A minibinder against a DUF4440 domain protein

The target was a DUF4440 domain-containing protein from Roseobacteraceae, with the sequence: MRVFALLLALVFPLTAQAQTNDTSNPIIARMAALVDAYNAQDLQAIGAIYHPEAALFAPGEAAILGREAIMQHYADAIAAGATEVQFRTFDIRPSEIMAVEIGETVVQVSGTGVVTRYMHVWEVDGDQILLTRDMYHVLGTQ

The 64-residue minibinder began as: MSFKEWFEEKAEEAEEAGVSEKKIKFLRELYELISEYISEENSGLFKSFFKFILENDFGFKVKD

Modelled complex:
């Protein structure tokens, strides 16, 4: 049995927090760690963010199933030149069983900034906060 | 069928099939958080996402 509500109460200590990218929030810290791992092209660190049975939903409708397939998806993106990622978390919604994080990224692909909107479902697994469901879609370029 | 109509139908079917009230509440809260980001162009992606949650996280087989 997971104690999501208790952990998420610790993630949101004050209503007066000014920014959604406040890494004192553990969910935002995990997203920042994913982005840092990506920008370092560290596939093992990327994989460590994900639950072993995670699913990734990229544009097109097939789910990418499992940590290893997701790592390969990231490896393919890096090889295609998608290398400089920035993010901003807009919202975090806790529940008794999961937490949802909504945000956007800008990914540099051959000098073009591709804007995505992402939705992350996080869960606690032992002492770790792991990304179990990851979905994104493209909003456009800049 | 609109995504909203599809979602409501599947949430009701899952509830009738015995998916716990906590899980249905979470599913509906998830929908409310993200519904403003759903369009006709991306509705298939969101449908796949909700279908996966219903089937793999909640044990409810989705029938389209």
């Amino acid at each position: 049995m997971r104690v999501f509500a208790l952990l998420l109460a610790l993630v949101f200590p004050l209503t007066a927090q000014a920014q959604t990218n406040d890494t004192s929030n553990p969910i935002i810290a995990r997203m920042a760690a994913l982005v840092d791992a990506y920008n370092a092209q560290d596939l093992q660190a990327i994989g460590a963010i994900y639950h072993p049975e995670a699913a990734l939903f990229a544009p097109g409708e097939a789910a990418i199933l499992g940590r290893e397939a997701i790592m390969q998806h990231y490896a393919d993106a890096i090889a295609a030149g998608a290398t400089e990622v920035q993010f901003r978390t807009f919202d975090i919604r806790p529940s008794e069983i999961m937490a949802v994080e909504i945000g956007e990224t800008v990914v540099q692909v051959s000098g073009t900034g591709v804007v995505t909107r992402y939705m992350h479902v996080w869960e606690v697994d032992g002492d770790q906060i792991l990304l179990t469901r990851d979905m994104y879609h493209v909003l456009g370029t800049q | 069928m609109s995504f909203k109509e599809w979602f409501e139908e599947k949430a009701e079917e899952a509830e009738e099939a015995g998916v716990s009230e906590k899980k249905i509440k979470f599913l509906r809260e998830l929908y409310e958080l993200i519904s403003e980001y759903i369009s006709e162009e991306n509705s298939g992606l969101f449908k796949s996402f909700f279908k996966f949650i219903l089937e793999n996280d909640f044990g409810f087989k989705v029938k389209d």

The site lay mostly on the target's strands, where Phe57, Val100, Ile102, Met119 and Met135 offered nonpolar surface alongside polar Asp91, Arg93, Arg133 and His137. The binder met it with its second and third helices. All structures and outcomes here were computed, not measured.

Each round edited the parent sequence, the best design up to that point, and only improvements were carried forward. Edited residues always belong to the binder, and their contact partners to the target.

The first round, L33A/N42K, changed Leu33 in helix 2, which lay against target Asp91, Arg93, Val100 and Ile102, and loop residue Asn42, which grazed His137. Here the pair kept predicted binding about steady. Ala33 retained only Arg93 and Lys42 rested on His137, suggesting that leucine's bulk was dispensable or its loss offset.

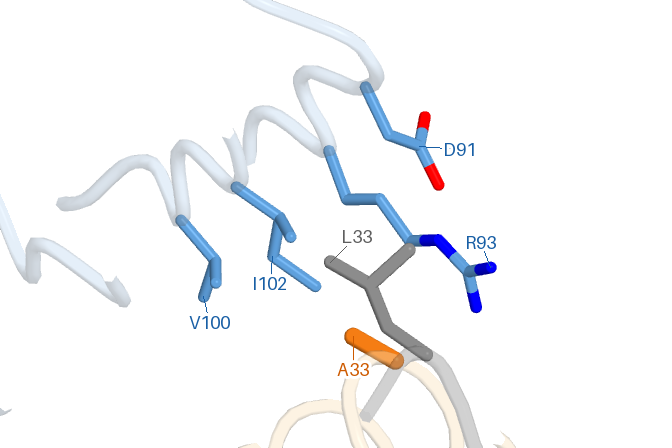
L33A beside Asp91, Arg93, Val100 and Ile102, with the old side chain gray, the new one orange and target residues blue. Only one of the repeated predictions is pictured each time, with dashes for its possible hydrogen bonds; a bond that most other predictions lack is treated as absent in the text.

L33A/F46N combined the same truncation with an edit to Phe46 in helix 3, which touched target Met119, Met135 and His137. Against the target, this made for a far better predicted binder, which became the parent sequence. Asn46 hydrogen-bonded to His137, Ala33 met Arg93 and Ile102, and binder Glu36 gained a salt bridge to Arg93. A polar partner may have suited the histidine, though neither edit was tested alone.

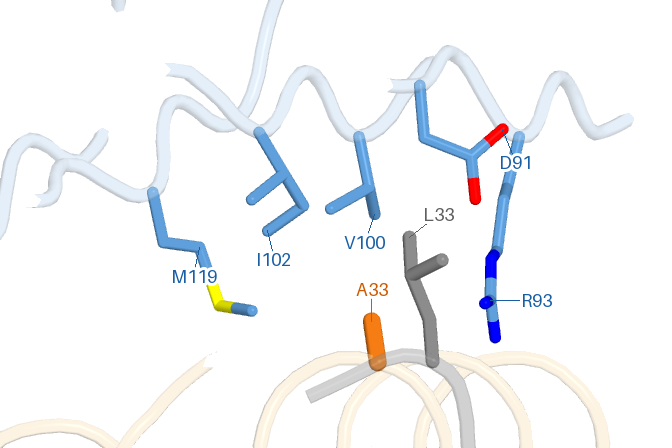
L33A among target Asp91, Arg93, Val100, Ile102 and Met119.

A33R/D57E replaced Ala33, beside target Arg93 and Ile102, and Asp57 in helix 3, salt-bridged to Arg133. The resulting binder was predicted to fall far short of the parent sequence. The pose shifted, and Arg33 paired with Asp91 but approached Arg93, while Glu57 lost the bridge and neared Glu123. Like charges plausibly repelled at both places.

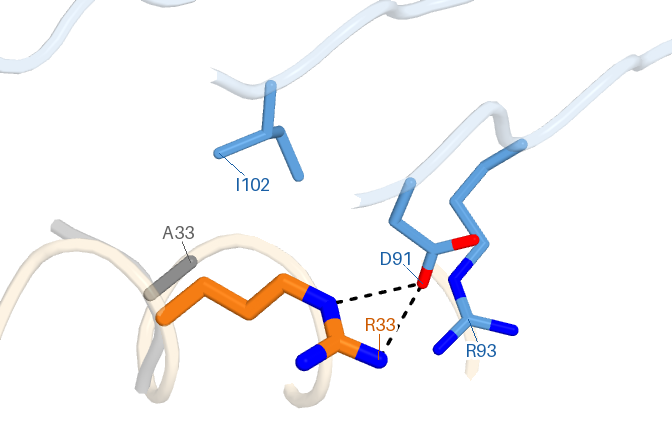
A33R near target Asp91, Arg93 and Ile102, with the old binder overlaid on the new pose.

N42E put an acid in place of Asn42, which only brushed target His137. Here the edit left modelled binding essentially level. Glu42 found no lasting partner, so there was probably little lost or gained.

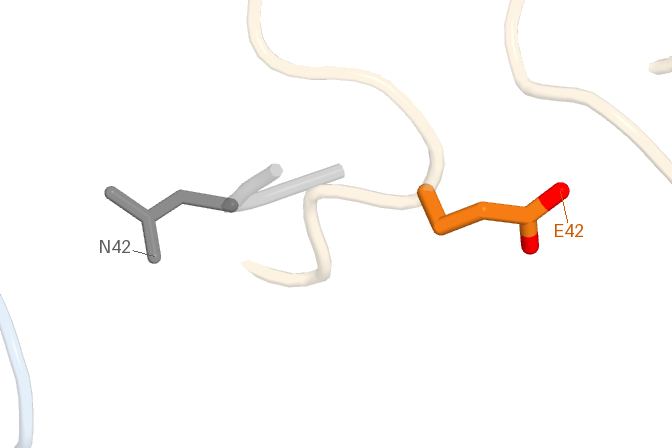
N42E, with the old binder overlaid on the new pose and no target residue near enough to draw.

A33R/L45Q altered Ala33, next to target Arg93 and Ile102, and Leu45 in helix 3, which covered Phe57, Ala58, Pro59, Met135 and His137. The pair made for a worse binder in the prediction. Arg33 again met both Asp91 and Arg93, and Gln45 hydrogen-bonded to the backbone of Phe57 and Tyr136. The new polar bonds apparently failed to repay charge repulsion or lost nonpolar packing.

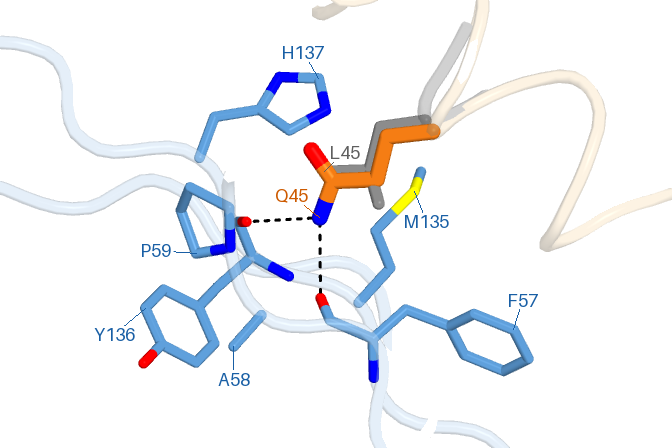
L45Q beside target Phe57, Pro59, Met135 and Tyr136.

L45I/F52D changed the same leucine and Phe52, further along helix 3 against target Ala55, Phe57, Leu65 and Arg133. This binder was computed to underperform the parent sequence badly. Ile45 kept the leucine's partners, whereas Asp52 bridged to Arg133 but left Ala55 and Leu65. Stripping water from a carboxylate beside nonpolar surface may have been costly.

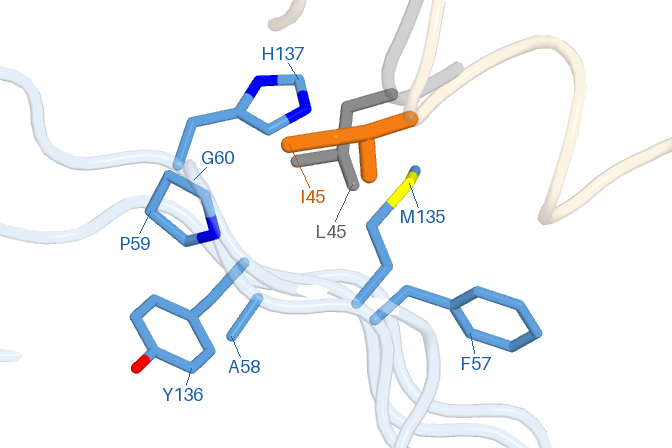
L45I beside target Phe57, Pro59, Met135 and His137.

I53L/D57H addressed two helix 3 neighbours of target Arg133, the packed Ile53 and the salt-bridged Asp57. Here the edits sharply lowered predicted binding. Leu53 scarcely reached the arginine, and His57 touched Met98 and hydrogen-bonded to Glu123 and Arg133. Those bonds were perhaps poor substitutes for the charge pair and packing.

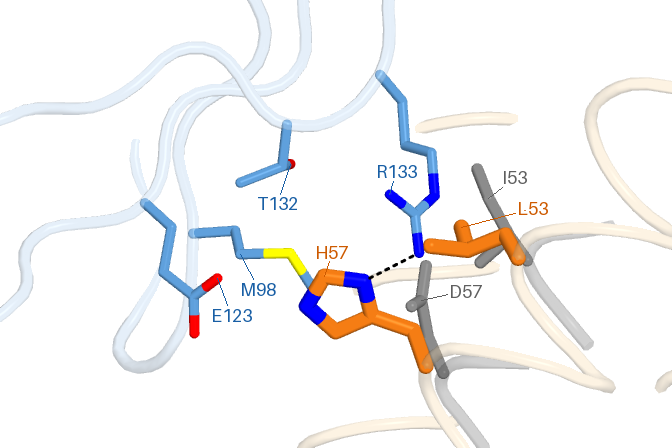
I53L and D57H near target Met98, Glu123 and Arg133.

I53E changed only the isoleucine lying against target Arg133. It made for a worse modelled binder. Glu53 formed a salt bridge with the arginine, but packing was lost elsewhere, including that of binder Phe26 on Val100 and binder Ile38 on Met119. The new pair may have come at the expense of overall fit.

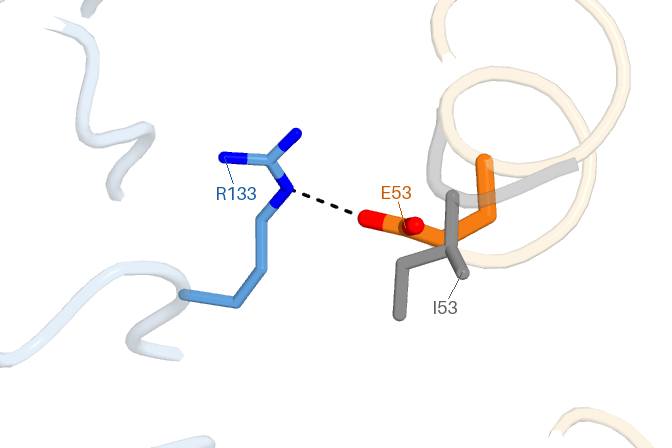
I53E beside target Arg133.

N42S shortened Asn42, at the fringe of target His137. The binder with this edit roughly matched the parent sequence in the prediction. Ser42 made the same glancing contact, consistent with a position that contributed little at this stage.

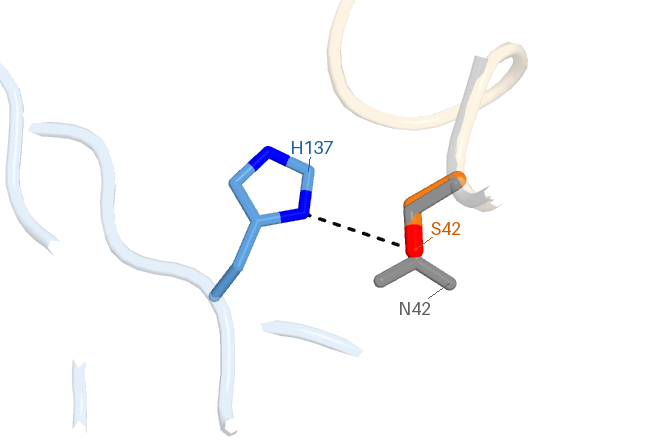
N42S beside target His137.

L45F/F49Y enlarged Leu45, on the patch around target Pro59, and Phe49 in helix 3, seated on Phe57, Met119, Arg133 and Met135. Here the pair greatly lowered expected binding. Both residues kept their partners, and Tyr49 added hydrogen bonds to the backbone of Met119 and Arg133. The contacts did not readily explain the loss, though burying a hydroxyl can be costly.

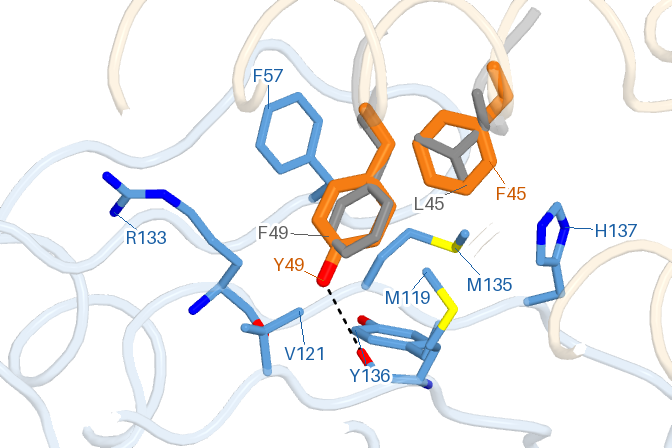
L45F and F49Y among target Phe57, Met119, Arg133 and Met135.

I34H replaced Ile34 in helix 2, which rested on target Met119 and Met135. Against the target, it made for a better predicted binder and entered the parent sequence. His34 touched only Met119. An imidazole can pack favorably against methionine sulfur, but the contacts alone did not account for the gain.

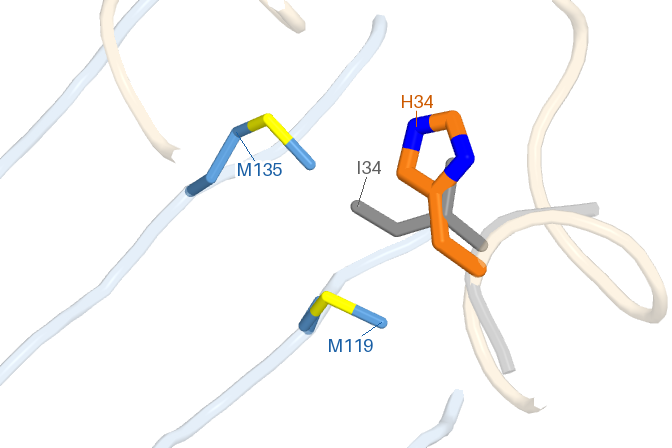
I34H beside target Met119 and Met135.

E36D shortened Glu36 in helix 2, which bridged to target Arg93 near the like-charged Asp91. The binder was predicted to trail the parent sequence by a wide margin. Asp36 had no stable contact, and binder Tyr37 lost its packing on Phe90 and Asp91 and its hydrogen bond to Asp91. That disturbance may have mattered more than the bridge.

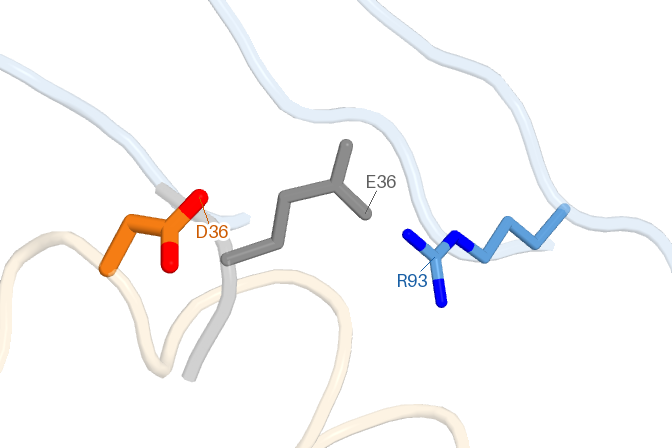
E36D near target Arg93.

E36Y exchanged the same salt-bridging glutamate for an aromatic residue. Here the edit held computed binding about steady. Tyr36 only skimmed target Arg93, but binder Tyr37 kept its contacts, supporting the inference that the bridge itself was dispensable.

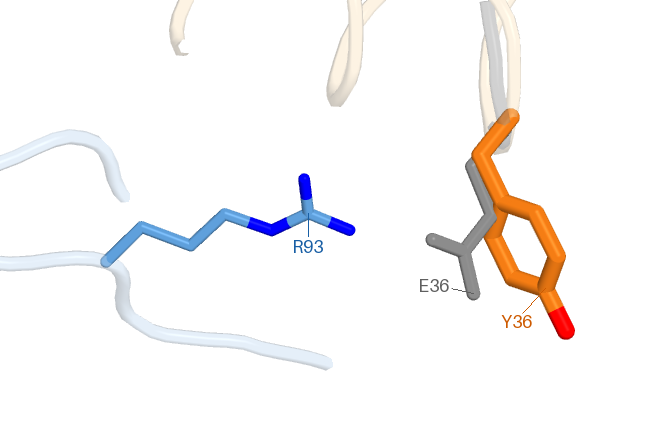
E36Y near target Arg93.

F26A/L45F trimmed Phe26 in helix 2, which spanned target Ile97, Met98, Val100 and Val121, and enlarged Leu45 beside Phe57 and Pro59. This made for an essentially unchanged binder in the model. Ala26 lost both valines, while Phe45 kept the leucine's partners. Unless the edits cancelled, both were tolerated, pointing to F49Y as the likelier culprit in L45F/F49Y.

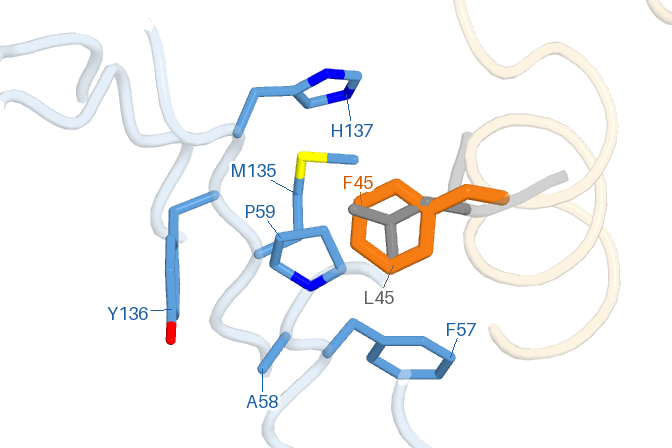
L45F beside target Phe57, Pro59, Met135 and His137.

A33R/F49L changed Ala33, against target Arg93 and Ile102, and Phe49, against Phe57, Met119, Arg133 and Met135. The binder was expected to underperform the parent sequence severely. Leu49 no longer reached Arg133, and Arg33 paired with Asp91 close to Arg93 as binder Tyr37 lost its hydrogen bond. Charge crowding, the missing ring or both could have been responsible.

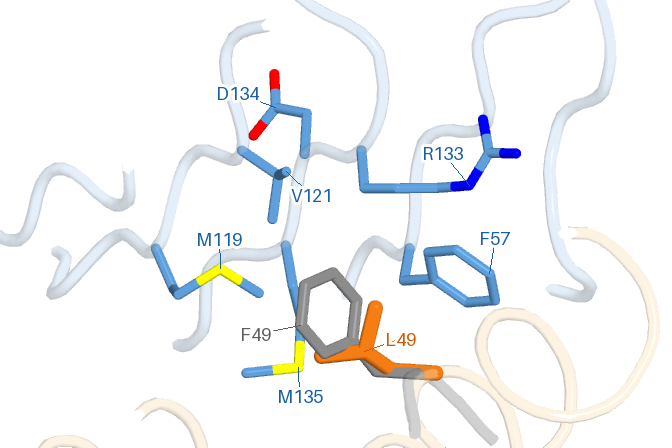
F49L among target Phe57, Met119, Arg133 and Met135.

F52Y added a hydroxyl to Phe52, which contacted target Ala55, Phe57, Leu65 and Arg133. Here predicted binding stayed much the same. Tyr52 preserved those contacts, so the hydroxyl presumably had room but little to do.

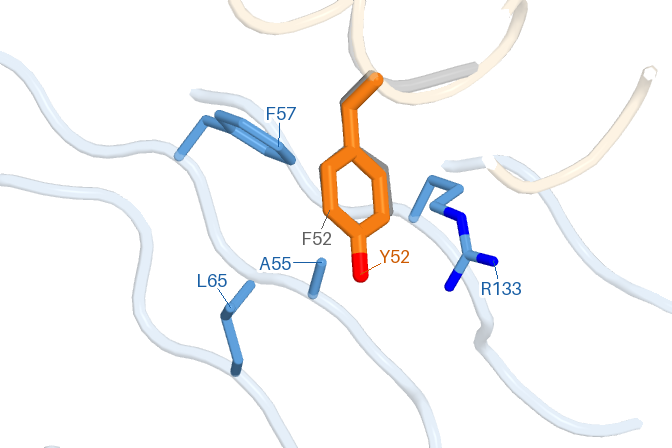
F52Y among target Ala55, Phe57, Leu65 and Arg133.

E32V/I38R replaced Glu32 in helix 2, hardly in reach of target Arg93, and loop residue Ile38, which leaned on Arg117 and His137. The pair made for a worse computed binder. Val32 stayed peripheral, and Arg38 left His137 and only grazed Arg117. A positive side chain was probably ill suited beside that arginine.

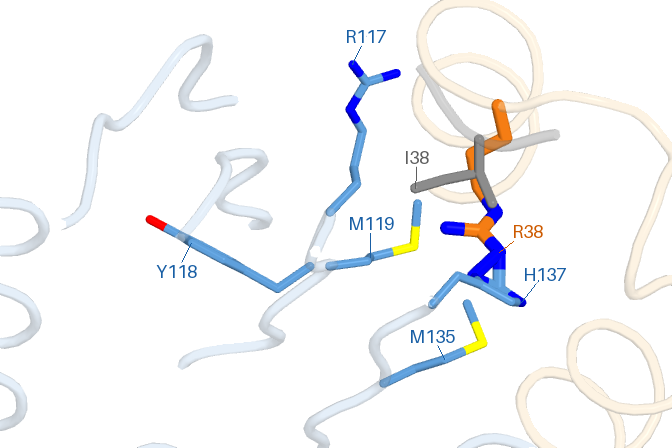
I38R near target Arg117, Tyr118, Met119 and His137.

I38M/F52H changed Ile38, on target Arg117 and His137, and Phe52, on the patch around Ala55 and Leu65. This binder was predicted to outbind the parent sequence and replaced it. Met38 extended its contacts to Tyr118 and Met119, His52 gave up only Leu65, and binder Asn42 gained a hydrogen bond to His137. Flexible methionine may have fitted the surface better, although the edits were not separated.

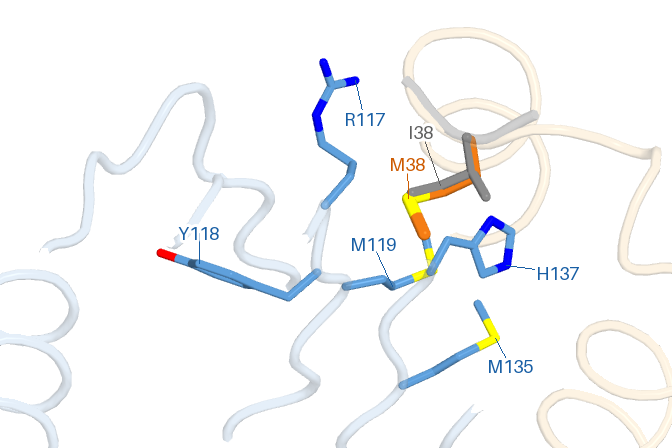
I38M near target Arg117, Tyr118, Met119 and His137.

N42Q/N46R lengthened both asparagines that hydrogen-bonded to target His137. Here the edits lowered modelled binding. Both bonds disappeared, leaving Gln42 faintly touching Pro59 and Gly60, and Arg46 brushing Met135. The short amides had probably suited the distance to the histidine.

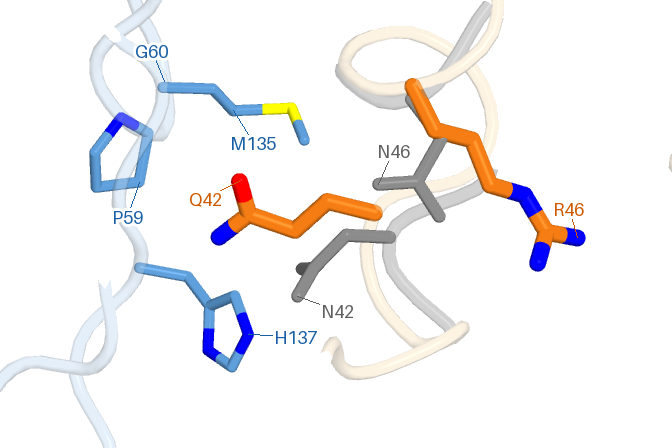
N42Q and N46R near target Pro59, Gly60, Met135 and His137.

The best design carried L33A/I34H/I38M/F46N/F52H, had a confidently modelled interface and was predicted to bind far better than the start. Its sequence was: MSFKEWFEEKAEEAEEAGVSEKKIKFLRELYEAHSEYMSEENSGLNKSFFKHILENDFGFKVKD

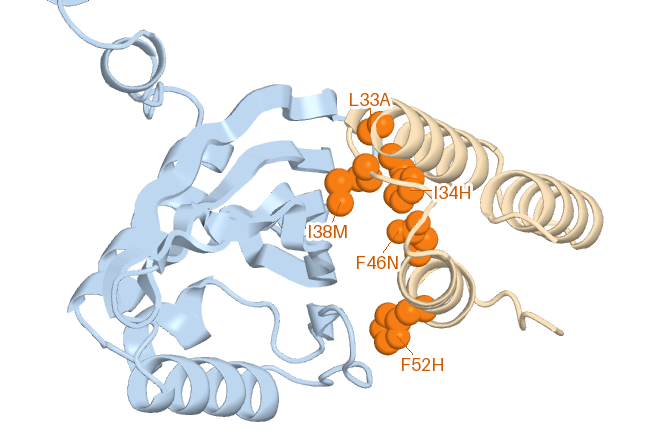
The final complex, with the target pale blue, the binder pale orange and side chains that differ from the start as orange spheres.

The predictions favored a binder that covered target Phe57, Met119 and Met135 with nonpolar side chains and met His137 with short polar ones. In helix 3 that meant leucine or perhaps phenylalanine at 45, asparagine at 46, phenylalanine at 49 and a ring at 52, with Ile53 and Asp57 facing target Arg133. In helix 2 and the following loop they favored alanine at 33, histidine at 34, methionine at 38 and asparagine at 42, with Tyr37 undisturbed against target Phe90 and Asp91. Binder position 36 accepted glutamate or tyrosine, and 26 appeared tolerant of truncation.

The predictions disfavored aspartate at binder position 36 and glutamate at 53, each tested alone. On the weaker evidence of paired edits, they also disfavored arginine at 33, 38 or 46, glutamine at 45, aspartate at 52, and the replacements tried at 49 and 57. A new salt bridge or hydrogen bond was no assurance of better predicted binding when it came with a nearby like charge or lost packing.